The target is an acylphosphatase from Pseudomonadota.

Target sequence: MDSNSNAQARVARLIRVRGLVQGVGFRAACMRHARGLGIVGWVRNRSDGSVEALLLGAPELLDRMCAWLQGGVAGARVTGVEVEPAPLPDPAPSGFEMLPTR

Starting antibody Fv, numbered sequentially along each chain (H: marks heavy-chain residues and L: light-chain residues, while target residues are unprefixed): VH: QVQLVQSGAEVKKPGASVKVSCKASGYTFSFRMLNWVRQAPGQGLEWMGWIIPAVGKTNYAQKVQGRVTMTADTSTSTAYMDLRSLRSDDTAVYYCARDPLLSSLSSSSQEEVWGQGTTVTVSS VL: DIVMTQTPLSLSVTPGQPASISCKSSQSLDDGNGNSFLYWYLQKPGQPPQLLIYEASNRASGVPDRFSGSGSGTDFTLKISRVEAEDVGIYYCMQRVVIDDTFGQGTKVEIK

Backbone model:
């Protein structure tokens, strides 16, 4: 049943957000918005000043999430959102978390 | 090819409104931020605001806050900039431009693309 | 708002010679991680602006390597190593640090 339904249209995408995106509450806002859409995965700061995220969900929801990242976080100034396909992690995350800086 | 095609020139009287359209093709319109920038005759560029079509989120330059509304119709891939209470100093060429700038990871989707411009003349 | 000041406002350059344009901002454009949110645009006669340099020093796609950007903090420079006839137009710097993007006044580059 679920193998041939729209619920299995879940994909993973690795996202890099560039700009003035650290120290402005970006990760917390990202986590809240992702959870509101039912997206699971994680978000973290990178040492180069960018924010990195793994997003798992239906492709349409991930597209809306990435569109939102361009300007949805007050206080941030996003200059780029890079999106790449990613393998589905095993085990899949059950929620959305903040990870330590890499 | 990625294109932004704008509506034609407009002549308006002070106090009127103008609505400039910007039709996108060659990319997924809904998911990319679109900026509006104007240029008065013989003058530099002035940013007016942006819209994210899929979510309808906007941000307007302080100078035009309260007089501008930016909207998008995702079914026609068309953005609109409505400027009200026109004054002679609103005479300008108005551009839409696809944003943002990107890193090396996705070079082709990173191009900034500008519309051809729409001349709005405000005179009595 | 961040005020962006360009100098000079006009350049007349012999073909093949270098050109240099300065842009100074009223506040730092840096993020503390080595990034500067300063952008250079060229507007050729009768055309919309086109991006040349993003984040102070990175050439946009298709921009010749004779264009280079440098600087950090509040002081930035665009250099054209050998000016060609196609480089004629008005050069603008722009910042994306605060909500309201702002442009410099422009620098007109002419051949002569």
């Amino acid at each position: 049943m679920d193998s041939n339904s729209n619920a299995q249209a879940r994909v993973a995408r690795l996202i890099r957000v560039r700009g003035l995106v650290q120290g402005v509450g970006f990760r917390a806002a990202c986590m809240r918005h992702a959870r509101g859409l039912g997206i699971v995965g994680w978000v973290r700061n990178r040492s180069d000043g960018s924010v990195e995220a793994l997003l798992l969900g239906a492709p349409e929801l991930l597209d809306r999430m990435c569109a939102w990242l361009q300007g949805g976080v007050a206080g941030a100034r996003v200059t780029g959102v890079e999106v790449e396909p990613a393998p589905l992690p095993d085990p899949a995350p059950s929620g959305f978390e903040m990870l330590p800086t890499r | 090819q990625v294109q932004l095609v704008q509506s034609g020139a407009e002549v308006k009287k002070p106090g009127a409104s103008v609505k400039v359209s910007c039709k996108a093709s060659g990319y997924t319109f809904s998911f990319r931020m679109l900026n509006w920038v104007r240029q008065a005759p013989g003058q530099g560029l002035e940013w007016m605001g942006w819209i994210i079509p899929a979510v309808g989120k906007t941000n307007y330059a302080q100078k035009v806050q309260g007089r501008v509304t930016m909207t998008a119709d995702t079914s026609t891939s068309t953005a609109y900039m409505d400027l009200r209470s026109l004054r002679s100093d609103d005479t300008a060429v108005y551009y839409c431009a696809r944003d943002p700038l990107l890193s090396s990871l996705s070079s082709s989707s990173q191009e900034e693309v500008w519309g051809q411009g729409t001349t709005v003349t405000v005179s009595s | 708002d961040i005020v962006m000041t360009q100098t000079p406002l006009s350049l007349s350059v012999t073909p093949g010679q270098p050109a240099s344009i300065s842009c100074k901002s009223s506040q730092s454009l840096d993020d503390g991680n080595g990034n500067s949110f300063l952008y250079w645009y060229l507007q050729k006669p009768g055309q919309p602006p086109q991006l040349l340099i993003y984040e102070a020093s990175n050439r946009a796609s298709g921009v010749p390597d004779r264009f280079s950007g440098s600087g950090s903090g509040t002081d930035f420079t665009l250099k054209i190593s050998r000016v060609e006839a196609e480089d004629v137009g008005i050069y603008y710097c722009m910042q994306r640090v605060v909500i309201d993007d702002t442009f410099g006044q422009g620098t007109k580059v002419e051949i002569k």

All structures here, and all judgments of whether a mutation helps binding, are computed rather than measured.

## Trial 1

H:proline 100 to tyrosine is paired with H:leucine 101 to glycine. Predicted target engagement falls far below that of the starting design, which remains the incumbent. Both original CDR-H3 residues graze Thr79 on a target strand, and H:Leu101 also brushes Gly80. The variant has no reliable pose. Losing a rigid proline while gaining a flexible glycine may loosen the loop, but neither mutation is tested alone.

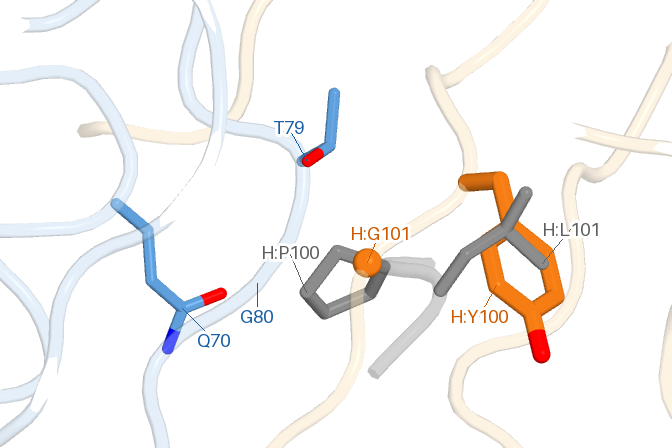
H:proline 100 to tyrosine and H:leucine 101 to glycine near Gln70, Thr79 and Gly80, with old side chains gray, new ones orange and target residues blue. Each close-up shows one of several predicted models, with close polar atoms joined by dashes; a bond that most other predictions lack is treated as absent in the text.

## Trial 2

With H:valine 55 to isoleucine, the binder likely ranks alongside the incumbent, which stays. In CDR-H2, valine skims Arg64 and Trp68 of the target helix. Isoleucine, one carbon larger, rests against Trp68, but this hydrophobic contact brings no evident advantage.

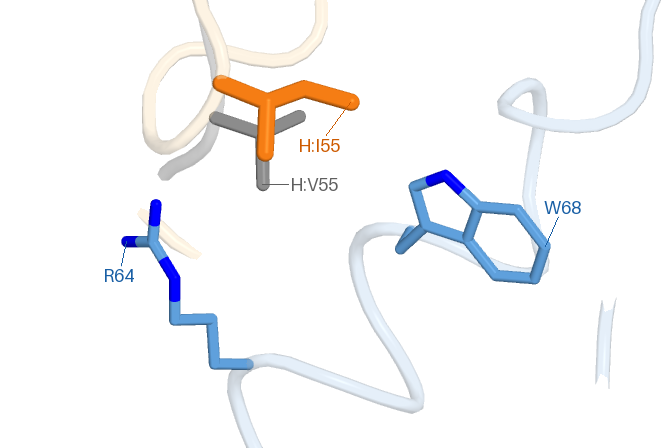
H:valine 55 to isoleucine beside Arg64 and Trp68.

## Trial 3

On this prediction, H:alanine 54 to threonine with L:phenylalanine 37 to arginine would make binding much weaker. H:Ala54 in CDR-H2 makes a backbone hydrogen bond to Arg64, while L:Phe37 in CDR-L1 lies against Gly19, Leu20 and Thr79. The variant cannot be placed with confidence. Putting a charge where an aromatic ring covers a largely nonpolar patch is a plausible cause, although the threonine may contribute.

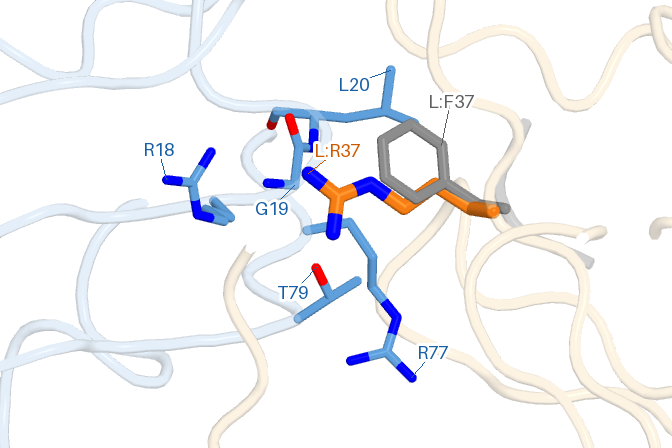
L:phenylalanine 37 to arginine among Arg18, Gly19, Leu20, Arg77 and Thr79.

## Trial 4

L:tyrosine 39 to histidine and L:glutamate 55 to histidine together reduce predicted engagement sharply. L:Tyr39 in CDR-L1 only grazes Thr79, whereas L:Glu55 in CDR-L2 hydrogen-bonds to it. No dependable pose emerges. The histidines may fail to reproduce the polar surroundings of Thr79, but their effects cannot be separated.

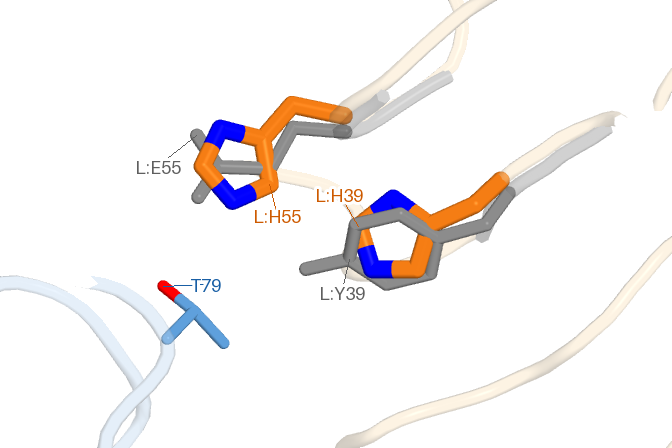
L:tyrosine 39 to histidine and L:glutamate 55 to histidine near Thr79.

## Trial 5

With H:leucine 101 to threonine, the binder is predicted to rank far above the incumbent and replaces it. Where leucine merely brushed Thr79 and Gly80, threonine nestles against Gln70, Val78, Thr79 and Gly80 and forms a backbone-to-backbone hydrogen bond with Val81. H:Leu102 now meets Gln70, and H:Ser103 pairs its backbone with Val81 and Val83.

Threonine is compact and favors extended backbones, so it probably lets CDR-H3 lie along the target strand like an added strand of a sheet. One side chain can thus reposition its neighbors.

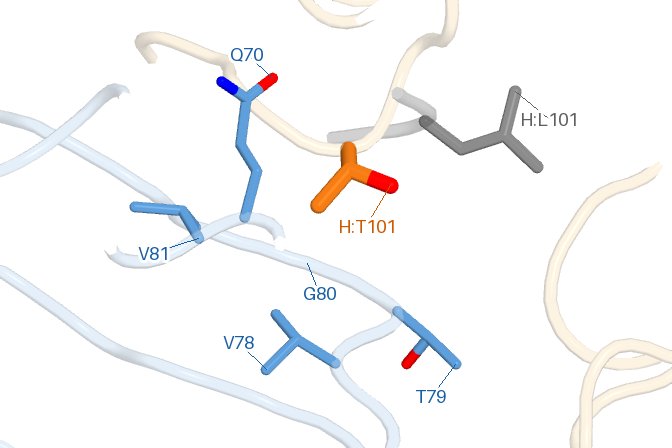
H:leucine 101 to threonine with Gln70, Val78, Thr79, Gly80 and Val81.

## Trial 6

H:leucine 102 to tyrosine, L:arginine 96 to tyrosine and L:valine 98 to serine would, on this prediction, weaken binding greatly. H:Leu102 sits against Gln70 and Val81. In CDR-L3, L:Arg96 contacts Arg77 and makes a backbone hydrogen bond to it, and L:Val98 touches it lightly. The variant's placement is uncertain. A bulky ring at H:102 could crowd the paired strands, though either light-chain mutation could also be responsible.

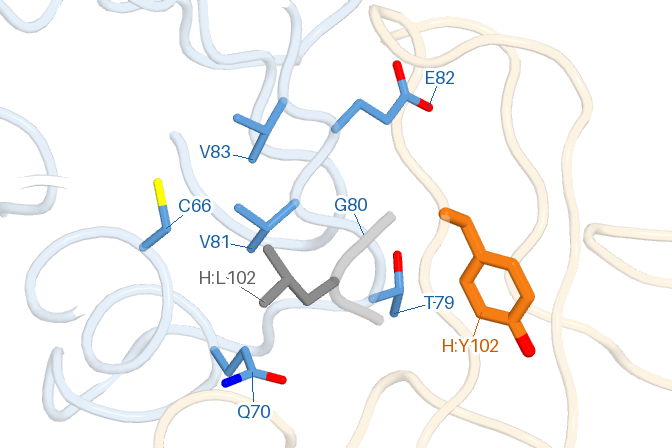
H:leucine 102 to tyrosine near Cys66, Gln70 and the strand from Thr79 to Val83.

## Trial 7

H:alanine 54 to leucine accompanies L:arginine 96 to lysine and L:valine 97 to leucine. Predicted engagement improves, and this variant becomes the incumbent. By this stage H:Ala54 only skims Arg64. Leucine spreads across Asp63, Arg64 and Ala67 and restores the backbone hydrogen bond to Arg64, which H:Val55 now also rests against.

L:Lys96 keeps the hydrogen bond to Arg77 without arginine's close approach of like charges. L:Leu97, like valine, just brushes Leu20 and Arg77. H:Phe31 loses contact with Ala67, and L:Asn33 loosens from Asp48 and Gly49. Fuller helix coverage and less repulsion may outweigh these losses, but no mutation can be credited individually.

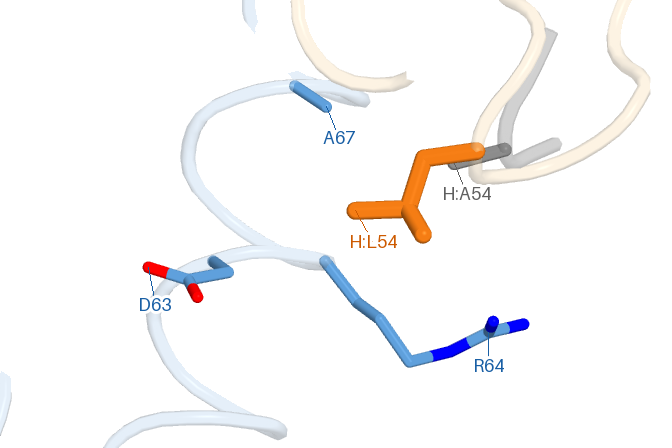
H:alanine 54 to leucine against Asp63, Arg64 and Ala67.

## Trial 8

With H:serine 103 to lysine and L:asparagine 33 to tyrosine, the binder likely ranks above the incumbent, and both mutations are carried forward. H:Lys103 preserves the backbone bonds to Val81 and Val83 and adds contact with Glu82, whose negative charge should suit it. In CDR-L1, asparagine hardly reached Asp48 and Gly49. The longer tyrosine covers both and hydrogen-bonds to Gln22. Either mutation, or both, could account for the gain.

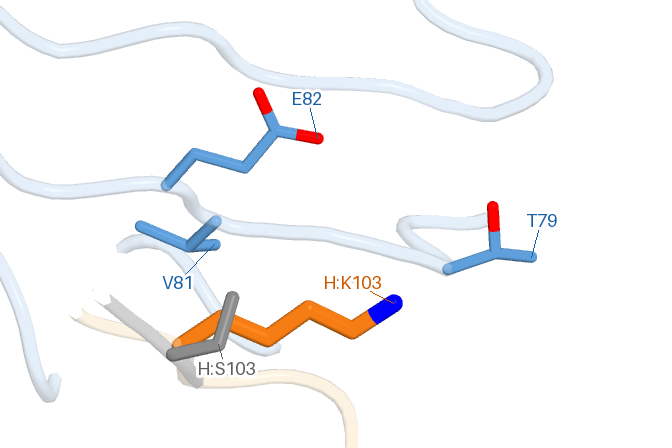
H:serine 103 to lysine beside Thr79, Val81 and Glu82.

## Trial 9

H:serine 106 to glycine, L:alanine 56 to glycine and L:isoleucine 99 to leucine would leave predicted binding about the same, so the incumbent stays. H:106 in CDR-H3 and L:56 in CDR-L2 have no lasting target contact before or after. In CDR-L3, L:Leu99 settles against Arg77, which isoleucine only grazed, and L:Leu97 closes on Leu20, without evident benefit.

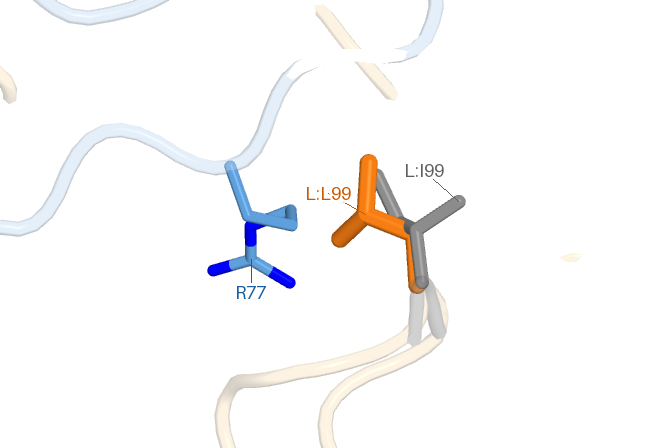
L:isoleucine 99 to leucine beside Arg77.

## Trial 10

L:isoleucine 99 to leucine alone gives predicted engagement comparable to the incumbent's and is not kept. The closer contacts with Arg77 and Leu20 recur, so they follow from this mutation. By comparison, the two glycines of trial 9 appear to matter little.

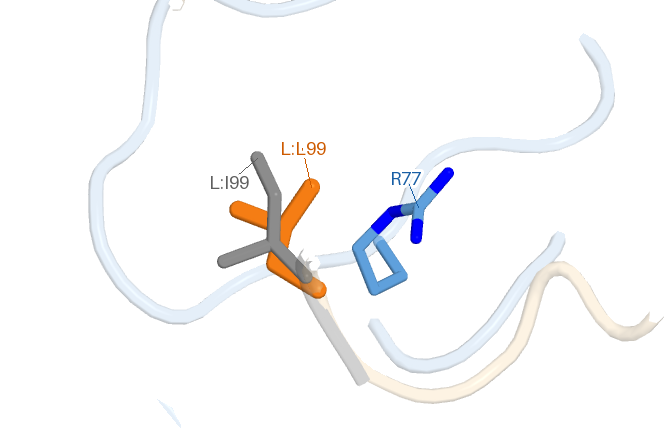
L:isoleucine 99 to leucine, made singly, next to Arg77.

## Trial 11

With H:threonine 101 to aspartate, L:tyrosine 39 to leucine and L:lysine 96 to threonine, the binder likely ranks far below the incumbent. The original residues provide the snug fit from Gln70 to the strand, a light touch on Thr79 and a hydrogen bond to Arg77, respectively. No trustworthy pose remains. Burying a charge at H:101 could be costly, but the other mutations confound that reading.

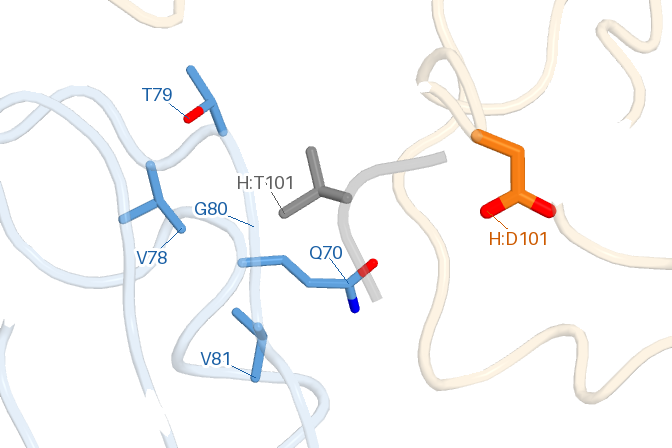
H:threonine 101 to aspartate among Gln70, Val78, Thr79, Gly80 and Val81.

## Trial 12

On this prediction, H:phenylalanine 31 to leucine with H:valine 55 to isoleucine would make little difference to binding, and neither is adopted. In CDR-H1, leucine retains the Asp63 contact and the backbone hydrogen bond to Gln70. H:Ile55 trades Arg64 for Trp68, H:Leu54 loses its hydrogen bond to Arg64, and L:Leu97 gains contact with Leu20. These small changes may offset one another.

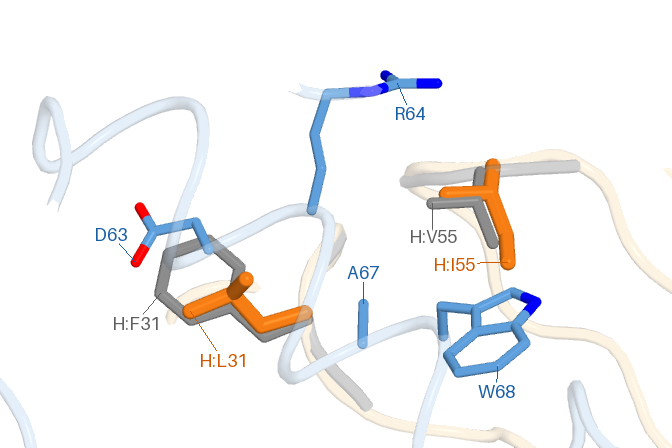
H:phenylalanine 31 to leucine and H:valine 55 to isoleucine along Asp63, Arg64, Ala67 and Trp68.

## Trial 13

H:leucine 105 to proline leaves predicted engagement essentially unchanged, and the incumbent stands. The contact made by this CDR-H3 position moves from Glu84 to Pro85. Proline cannot donate a backbone hydrogen bond, but it is probably tolerated because it lies beyond the paired segment.

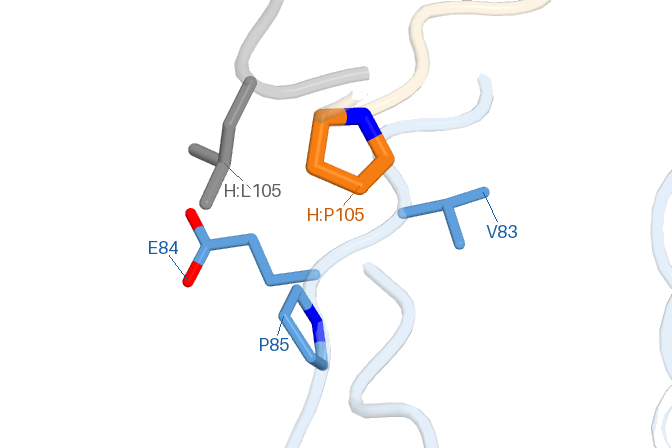
H:leucine 105 to proline near Val83, Glu84 and Pro85.

## Trial 14

With H:phenylalanine 31 to leucine alone, the binder likely ranks level with the incumbent, which is retained. Both residues touch Asp63 and make the backbone hydrogen bond to Gln70, suggesting that the aromatic ring is dispensable.

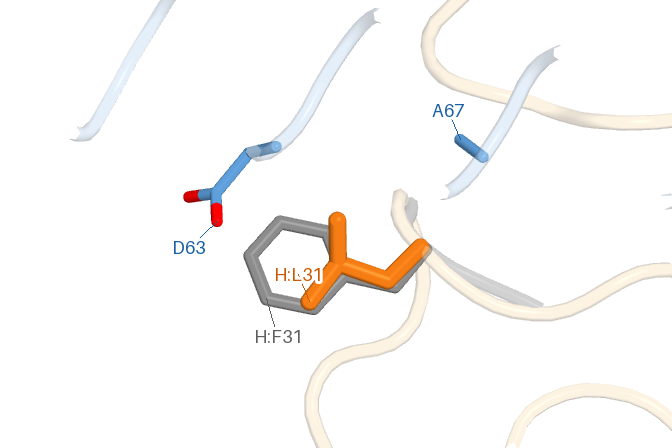
H:phenylalanine 31 to leucine near Asp63 and Ala67.

## Trial 15

H:threonine 101 to isoleucine, L:aspartate 31 to serine and L:tyrosine 33 to arginine would make predicted binding much weaker. H:Ile101 only skims Gln70 and Val81, losing threonine's close fit and backbone bond. In CDR-L1, L:Ser31 gives up a faint contact with Gly19, and L:Arg33 merely brushes Asp48, with no bond to Gln22. H:Leu54 also leaves Asp63. Isoleucine is branched like threonine, so small size or the hydroxyl may matter at H:101, although the CDR-L1 mutations may share responsibility.

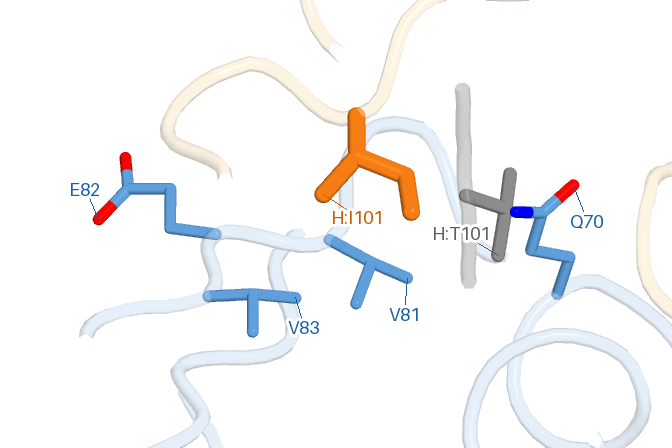
H:threonine 101 to isoleucine near Gln70, Val81, Glu82 and Val83.

## What the target favors

The best design is the incumbent from trial 8, carrying H:Leu54, H:Thr101, H:Lys103, L:Tyr33, L:Lys96 and L:Leu97. It has a confidently modelled interface and is predicted to bind far better than the starting design.

Final sequence: VH: QVQLVQSGAEVKKPGASVKVSCKASGYTFSFRMLNWVRQAPGQGLEWMGWIIPLVGKTNYAQKVQGRVTMTADTSTSTAYMDLRSLRSDDTAVYYCARDPTLKSLSSSSQEEVWGQGTTVTVSS VL: DIVMTQTPLSLSVTPGQPASISCKSSQSLDDGYGNSFLYWYLQKPGQPPQLLIYEASNRASGVPDRFSGSGSGTDFTLKISRVEAEDVGIYYCMQKLVIDDTFGQGTKVEIK

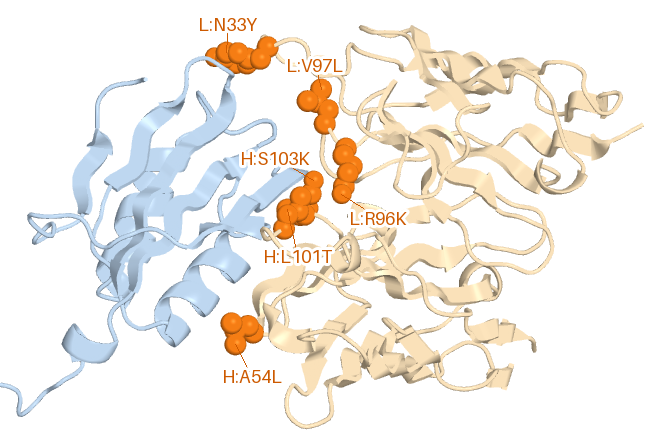
The whole final complex, with the target pale blue, the binder pale orange and side chains that differ from the start as orange spheres.

Above all, the predictions favor a CDR-H3 that pairs its backbone with Val81 and Val83. Small, polar threonine at H:101 is the only mutation shown to help by itself. Beside it, the best design places leucine at H:102 against Gln70 and Val81, and lysine at H:103 against Glu82.

On the helix, the favored combination has leucine at H:54 across Asp63, Arg64 and Ala67, with backbone bonds from H:31 and H:Met33 to Gln70. The light chain offers aromatic rings at L:33, near Gln22 and Asp48, and at L:37, over Leu20. It meets Arg77 with backbone bonds from L:Lys96 and L:Val98 and a salt bridge from L:Asp101.

The mutations tried at H:31, H:55, H:105 and L:99 make little predicted difference. The predictions disfavor variants with glycine, aspartate or isoleucine at H:101, tyrosine at H:102, arginine at L:33 or L:37, or replacements for L:Tyr39 and L:Glu55 around Thr79. Each was tested only alongside other mutations, so these are cautions rather than established rules.